Substitutions in a nanobody against a Colwelliaceae formate dehydrogenase

The target was formate dehydrogenase from Colwelliaceae, possibly a single domain of it: MTTTLTSVIKMCNQISDNIGLHLTSEQAVYKVVNHLQLFWAKSMKDDLITYFQNDGTLLNETSKKAAAQITNLQSSYSD

The starting nanobody, numbered sequentially rather than by an antibody scheme, was: QVQLAESGGGLVQAGGSLRLSCAASGRTNFIDEMGWFRQAPGKERDFVAGILARIGFIYYADSVKGRFTITRDNYKNTLYLQMDSLKPEDTAVYYCKGANDGGDPIGSYSVWGQGTLVTVSS

A model of the two together, with the target as the first chain:
Amino acid sequence: MTTTLTSVIKMCNQISDNIGLHLTSEQAVYKVVNHLQLFWAKSMKDDLITYFQNDGTLLNETSKKAAAQITNLQSSYSD
Amino acid sequence: QVQLAESGGGLVQAGGSLRLSCAASGRTNFIDEMGWFRQAPGKERDFVAGILARIGFIYYADSVKGRFTITRDNYKNTLYLQMDSLKPEDTAVYYCKGANDGGDPIGSYSVWGQGTLVTVSS
Repeated sequence: MTTTLTSVIKMCNQISDNIGLHLTSEQAVYKVVNHLQLFWAKSMKDDLITYFQNDGTLLNETSKKAAAQITNLQSSYSD
Repeated sequence: QVQLAESGGGLVQAGGSLRLSCAASGRTNFIDEMGWFRQAPGKERDFVAGILARIGFIYYADSVKGRFTITRDNYKNTLYLQMDSLKPEDTAVYYCKGANDGGDPIGSYSVWGQGTLVTVSS
């Protein structure tokens, strides 16, 4: 069972929009990253990262920043 | 510390319904986010549904939208998953997860339940 890329993009944007209603951009990005790291399967995070690295245009600004942080965390460990 | 206990799994025919429960006990005031996951044999544990309780936001994996409903009873500290229109591909061990939202001064933490088996026969 796999979540489609379109669904991954939509879910990330919905999470970001709802978290961001009450927070600064930096606080929102932090909480989005925390949620994705704890609740998303590796395949979902990998799909988000791949899309961010290859295109990213459908991600809203908070989602882009969250994807960038997750990408950096992954590349820093390389294993 | 927090403990989660799932219940409500069983054998059901395709098209049928089940309701899973996840009872939270212990220091539950630090659990701001909860969700359901499932793991079929040989597969990774997949996200099913989540609730960000502090902001009242609920979302679902695409494969279960319109069929599954997540709810939370704050009085009983219990998370529910109503599963309708069940299909054989919904067969899995279902897990409950709780976590803080990252704003807790003691840092990020999470906890898993032990799982409950759901089998959907054709």

All structures, and all judgments of whether binding rose, fell or held, were computed rather than measured.

The first round combined Gly35→Glu in CDR1 with Gly103→Pro in CDR3, and the model rated the nanobody far less likely to bind. The glycines had only grazed the target's Phe39 and Lys31, respectively, and the variant had no reliable pose. A carboxylate beside an aromatic ring or a stiffened loop could each have been responsible.

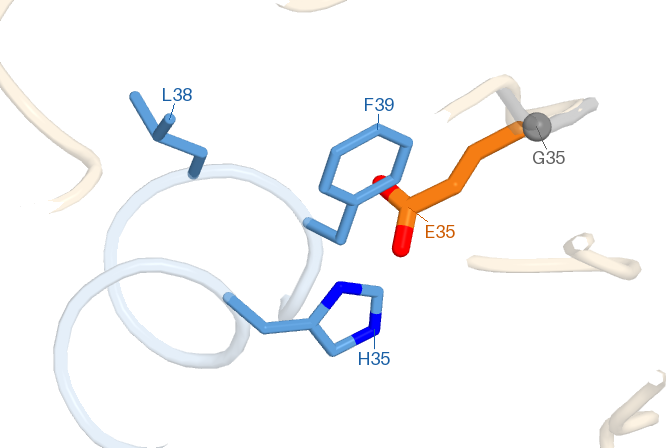
Gly35→Glu, laid onto the earlier pose, with the old side chain in gray, the new one in orange and target residues His35, Leu38 and Phe39 in blue. These views use one predicted model apiece and draw its polar contacts as dashes; the discussion ignores those that don't recur across predictions.

Lys97→Val, in CDR3, made binding much less likely by the model. The lysine had hydrogen-bonded to the backbone of target Leu38, and without it no dependable pose emerged. Valine has neither the reach nor a donor group for that bond, which probably explains the loss.

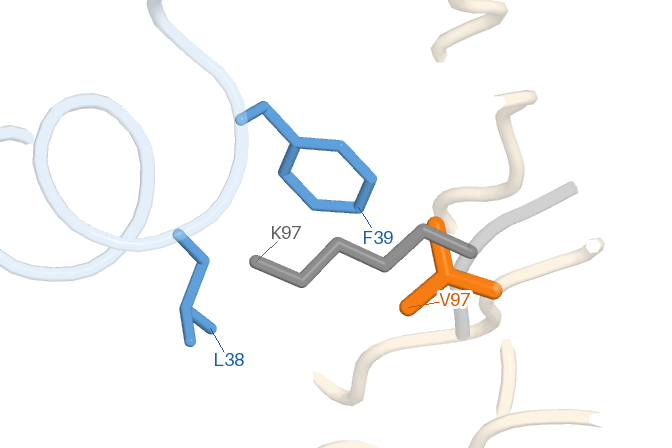
Lys97→Val with target residues Leu38 and Phe39.

With Tyr109→Asn, also in CDR3, the design was predicted to be less likely to bind. The tyrosine had made only marginal contact with target Leu38, yet the variant could not be placed with confidence. The contacts do not explain this, although the ring may have supported the loop.

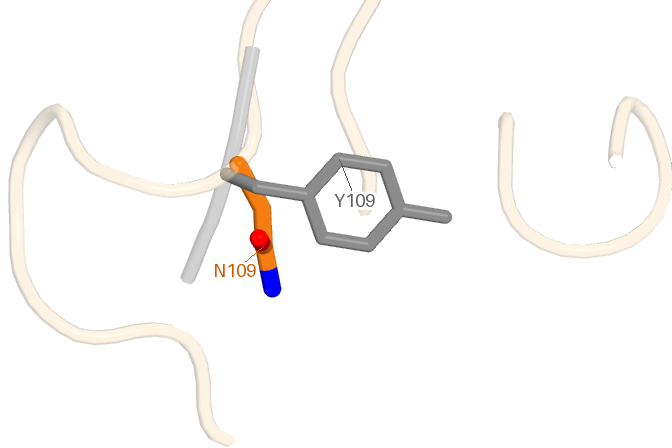
Tyr109→Asn, with no target residue near enough to be drawn.

Gly35→Asp was then tried alone, and the modelled likelihood of binding fell sharply. Where glycine had brushed target Phe39, aspartate gave no trustworthy pose. Both acidic replacements had now fared badly, suggesting little room for bulk or negative charge near that ring.

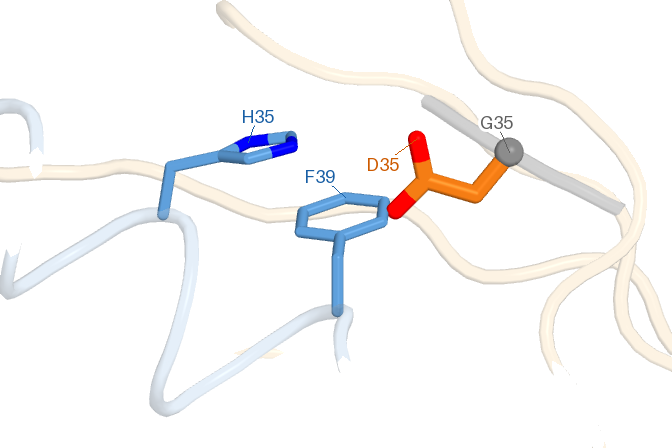
Gly35→Asp, laid onto the earlier pose, with target residues His35 and Phe39.

In CDR2, Phe57→Leu left the nanobody less likely to bind, according to the model. The phenylalanine had lain against Gln14, Ile15 and Asn18 on a target helix, whereas the leucine variant's position was uncertain. Covering this stretch seemed to take a broad, flat ring as well as hydrophobicity.

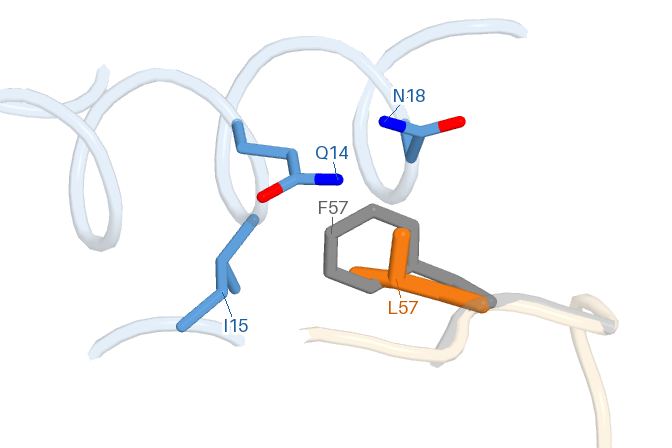
Phe57→Leu with target residues Gln14, Ile15 and Asn18.

Arg54→Asp, in the same loop, produced a variant the model judged more likely to bind, and it replaced the starting sequence as the working design. The arginine had made no lasting contact, while the aspartate just reached target Lys31. Reversing the charge near a lysine may have improved the electrostatics, though no new salt bridge appeared. The gain came despite the loss of backbone hydrogen bonds from nanobody Asn100 and Gly102 to target Asn34 and Tyr30, respectively.

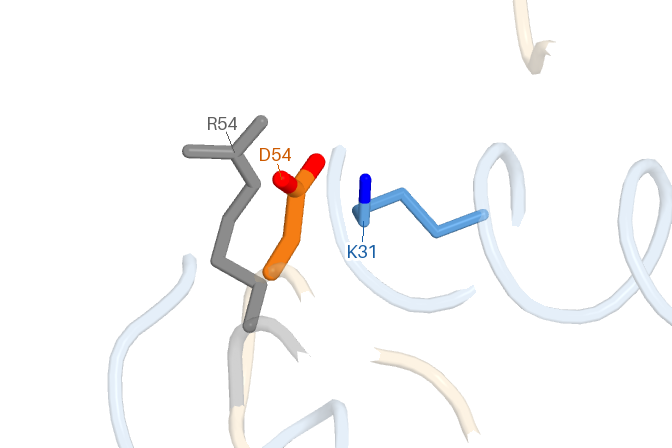
Arg54→Asp with target residue Lys31.

The next round paired Glu33→Ala in CDR1 with Asn100→Arg in CDR3. By the model, this variant was far more likely to bind, and it became the working design. Alanine gave up the glutamate's hydrogen bond to target His35 but stayed against Phe39, and arginine lightly touched target Leu38, where asparagine had no stable partner. Nanobody Phe37, Ala99 and Asp101 gained packing against target Ala41, Leu38 and Asn34, respectively, while Asp101 lost its salt bridge to Lys31. Removing a charged group from beside Phe39 may have let the surfaces settle together, but neither substitution was tested alone.

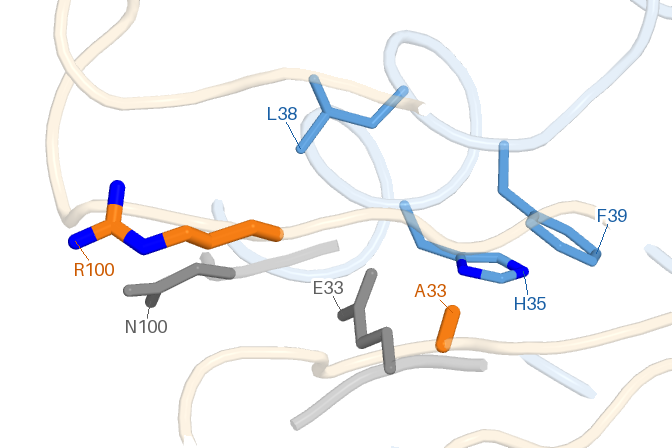
Glu33→Ala and Asn100→Arg with target residues His35, Leu38 and Phe39.

Tyr59→Leu, in CDR2, was computed to be far less likely to bind than the new working design. The tyrosine had packed against target Met11, Ile15 and His35 and hydrogen-bonded to His35 and Trp40. Leucine gave no reliable pose, presumably because it offers less surface and no hydroxyl.

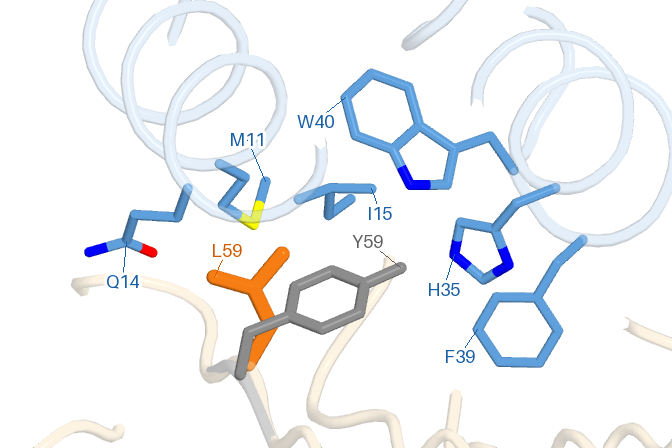
Tyr59→Leu, laid onto the earlier pose, with target residues Met11, Gln14, Ile15, His35, Phe39 and Trp40.

After Leu52→Asp in CDR2, the model found binding much less likely. Leucine had rested on target Ile19 and His35, and the aspartate variant lacked a convincing pose. A carboxylate would be costly to strip of water against such a largely nonpolar patch.

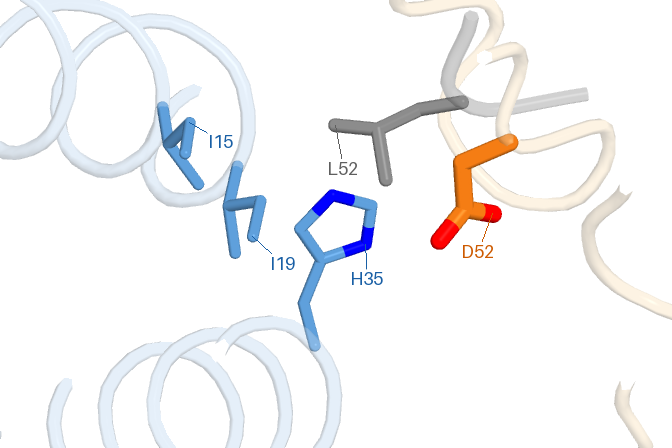
Leu52→Asp with target residues Ile15, Ile19 and His35.

Ala33→Val and Tyr109→His together gave a design less likely to bind, by the model. Valine still met target Phe39, and histidine, like tyrosine, only skimmed Leu38. However, nanobody Phe37, Ala99 and Asp101 lost their packing against target Ala41, Phe39 and Asn34, respectively. The branched valine may have held the surfaces apart, but the earlier result at position 109 makes the histidine equally suspect.

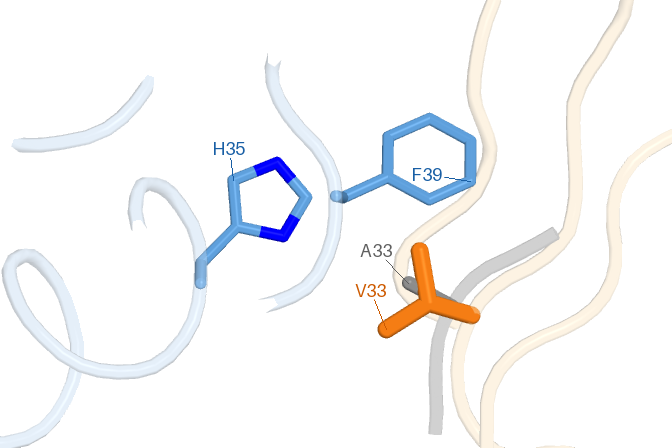
Ala33→Val with target residues His35 and Phe39.

Gly50→Phe, in CDR2, greatly lowered the predicted likelihood of binding. Glycine had scarcely reached target Phe39, whereas the new ring packed against both it and His35. Nanobody Phe57 gained contact with target Ile19, and Ser108 a hydrogen bond to Asn34. In exchange, nanobody Phe37, Phe47 and Leu52 came away from target Ala41, Phe39 and Ile19, respectively. The ring apparently made its contacts by displacing better ones.

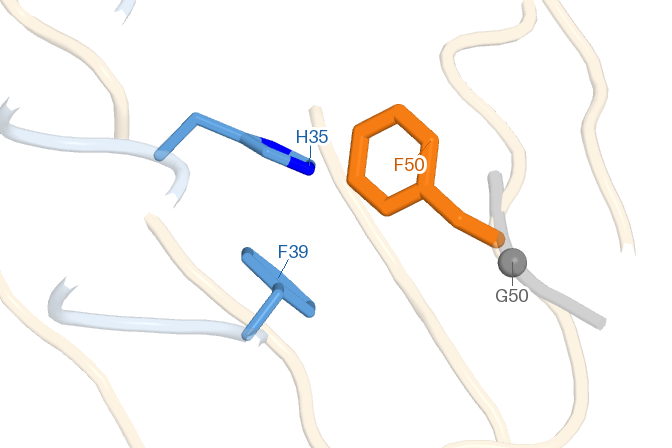
Gly50→Phe with target residues His35 and Phe39.

A variant carrying Tyr59→Ile and Gly103→Leu was far less likely to bind in the model's assessment. No confident pose replaced the one in which tyrosine had packed and hydrogen-bonded around target His35 and glycine had grazed Tyr30. Given the result with leucine at position 59, losing the tyrosine could have been enough, so the effect of Gly103→Leu remained unknown.

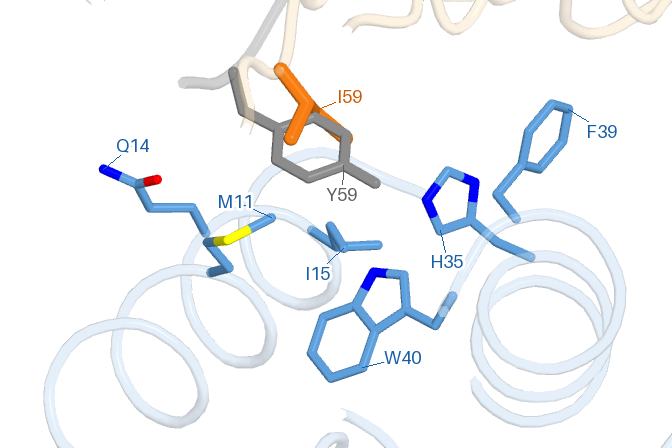
Tyr59→Ile with target residues Met11, Gln14, Ile15, His35, Phe39 and Trp40.

With Lys97→Arg and Ser108→Phe, both in CDR3, the model considered the nanobody about as likely to bind as before, and the working design was kept. Arginine preserved the lysine's packing and backbone hydrogen bond at target Phe39, though not its bond to Leu38. Phenylalanine lay against Leu38 as serine had, and nanobody Asp101 lost its hydrogen bond to target Asn34. Unlike valine, a long, positively charged donor seemed acceptable at position 97, although the two substitutions could have offset each other.

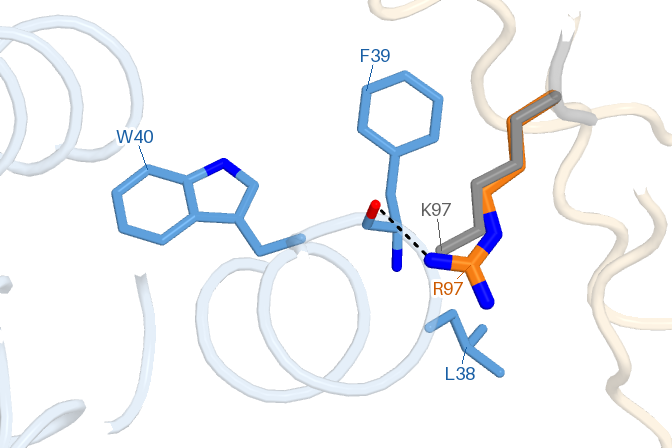
Lys97→Arg with target residues Leu38, Phe39 and Trp40.

Leu52→His made the design less likely to bind, by the model. Histidine touched the same target residues as leucine, Ile19 and His35, so the contacts alone do not account for the decline. A polar, rigid ring may suit this patch less well than an aliphatic side chain.

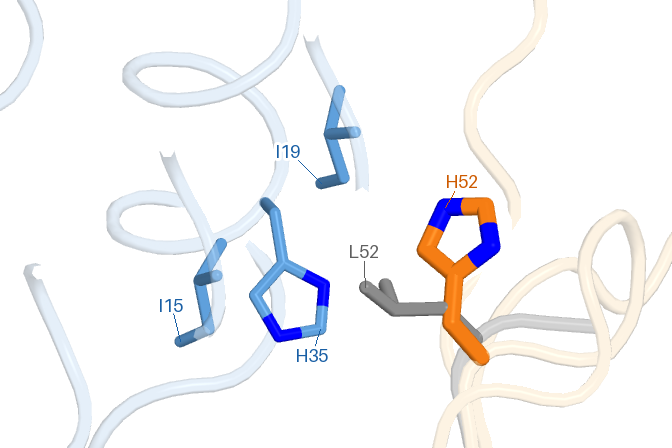
Leu52→His with target residues Ile15, Ile19 and His35.

For Leu52→Phe, binding was predicted to be far less likely. The ring kept target Ile19 and His35 and added Ile15, and nanobody Asp101, Asp104 and Ser108 formed polar contacts with target Lys31, Tyr30 and Asn34, respectively. But nanobody Phe37 left target Ala41, Ile55 left Asn18, and Asp62 lost its salt bridge to Lys10. The extra bulk probably shifted the whole nanobody. Taken with aspartate and histidine, this suggested that both the size and the nonpolar character of leucine mattered.

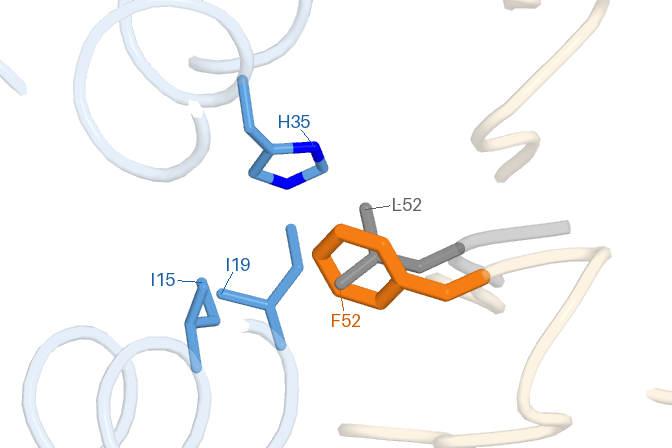
Leu52→Phe with target residues Ile15, Ile19 and His35.

Ala33→Gln yielded a nanobody that the model rated less likely to bind. Glutamine retained the contact with target Phe39, packed against His35 and hydrogen-bonded to Asn34 and His35, but nanobody Phe37 again lost target Ala41. That contact had also been absent with glutamate or valine at position 33, suggesting that a small side chain allowed a closer fit worth more than the hydrogen bonds.

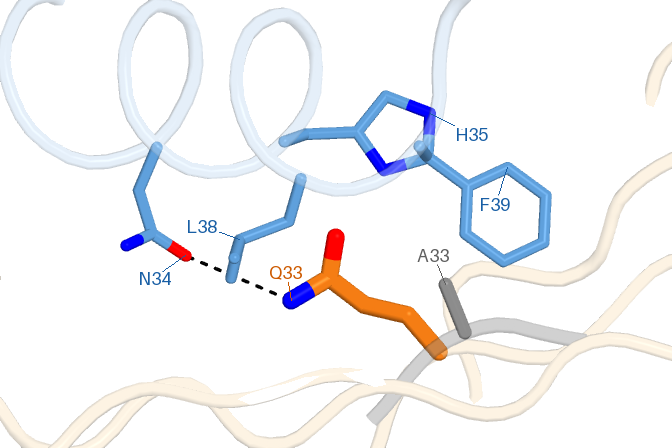
Ala33→Gln with target residues Asn34, His35, Leu38 and Phe39.

The best design overall carried Glu33→Ala, Arg54→Asp and Asn100→Arg. By the model it was far more likely to bind than the starting nanobody, although its interface was predicted with only moderate confidence.

Its sequence was: QVQLAESGGGLVQAGGSLRLSCAASGRTNFIDAMGWFRQAPGKERDFVAGILADIGFIYYADSVKGRFTITRDNYKNTLYLQMDSLKPEDTAVYYCKGARDGGDPIGSYSVWGQGTLVTVSS

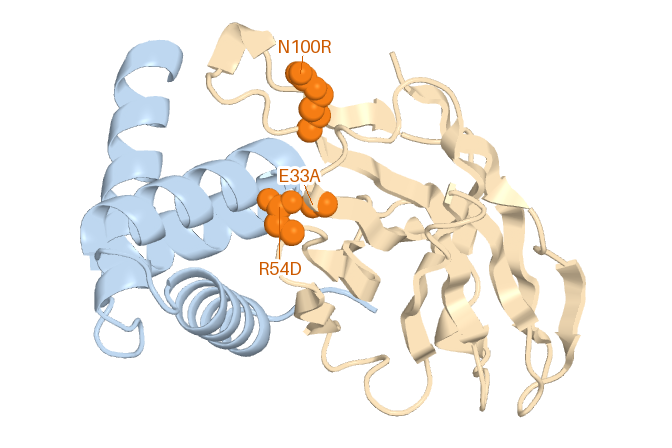
The final complex, with the target in pale blue, the nanobody in pale orange and the side chains that differ from the start as orange spheres.

Against this target, the predictions favored a close fit around its Phe39 and His35 and along the helical face from Met11 to Ile19. In CDR2, that meant a tyrosine at position 59 for both packing and hydrogen bonding, an aromatic ring at 57 and a medium-sized aliphatic side chain at 52, with aspartate preferred to arginine at 54. In CDR3, it meant a long, basic donor at 97 reaching the target backbone at Leu38 and Phe39, and keeping Tyr109. Framework residues Phe37, Phe47, Asp46 and Asp62 also made contacts, but were never varied.

The predictions also favored small residues at nanobody positions 33, 35 and 50, near the target's Phe39. They argued against acidic side chains at 35 or 52, rings at 50 or 52, and aliphatic replacements for Tyr59, Phe57 or Lys97. New contacts were no guarantee of better predicted binding when they came at the expense of existing packing.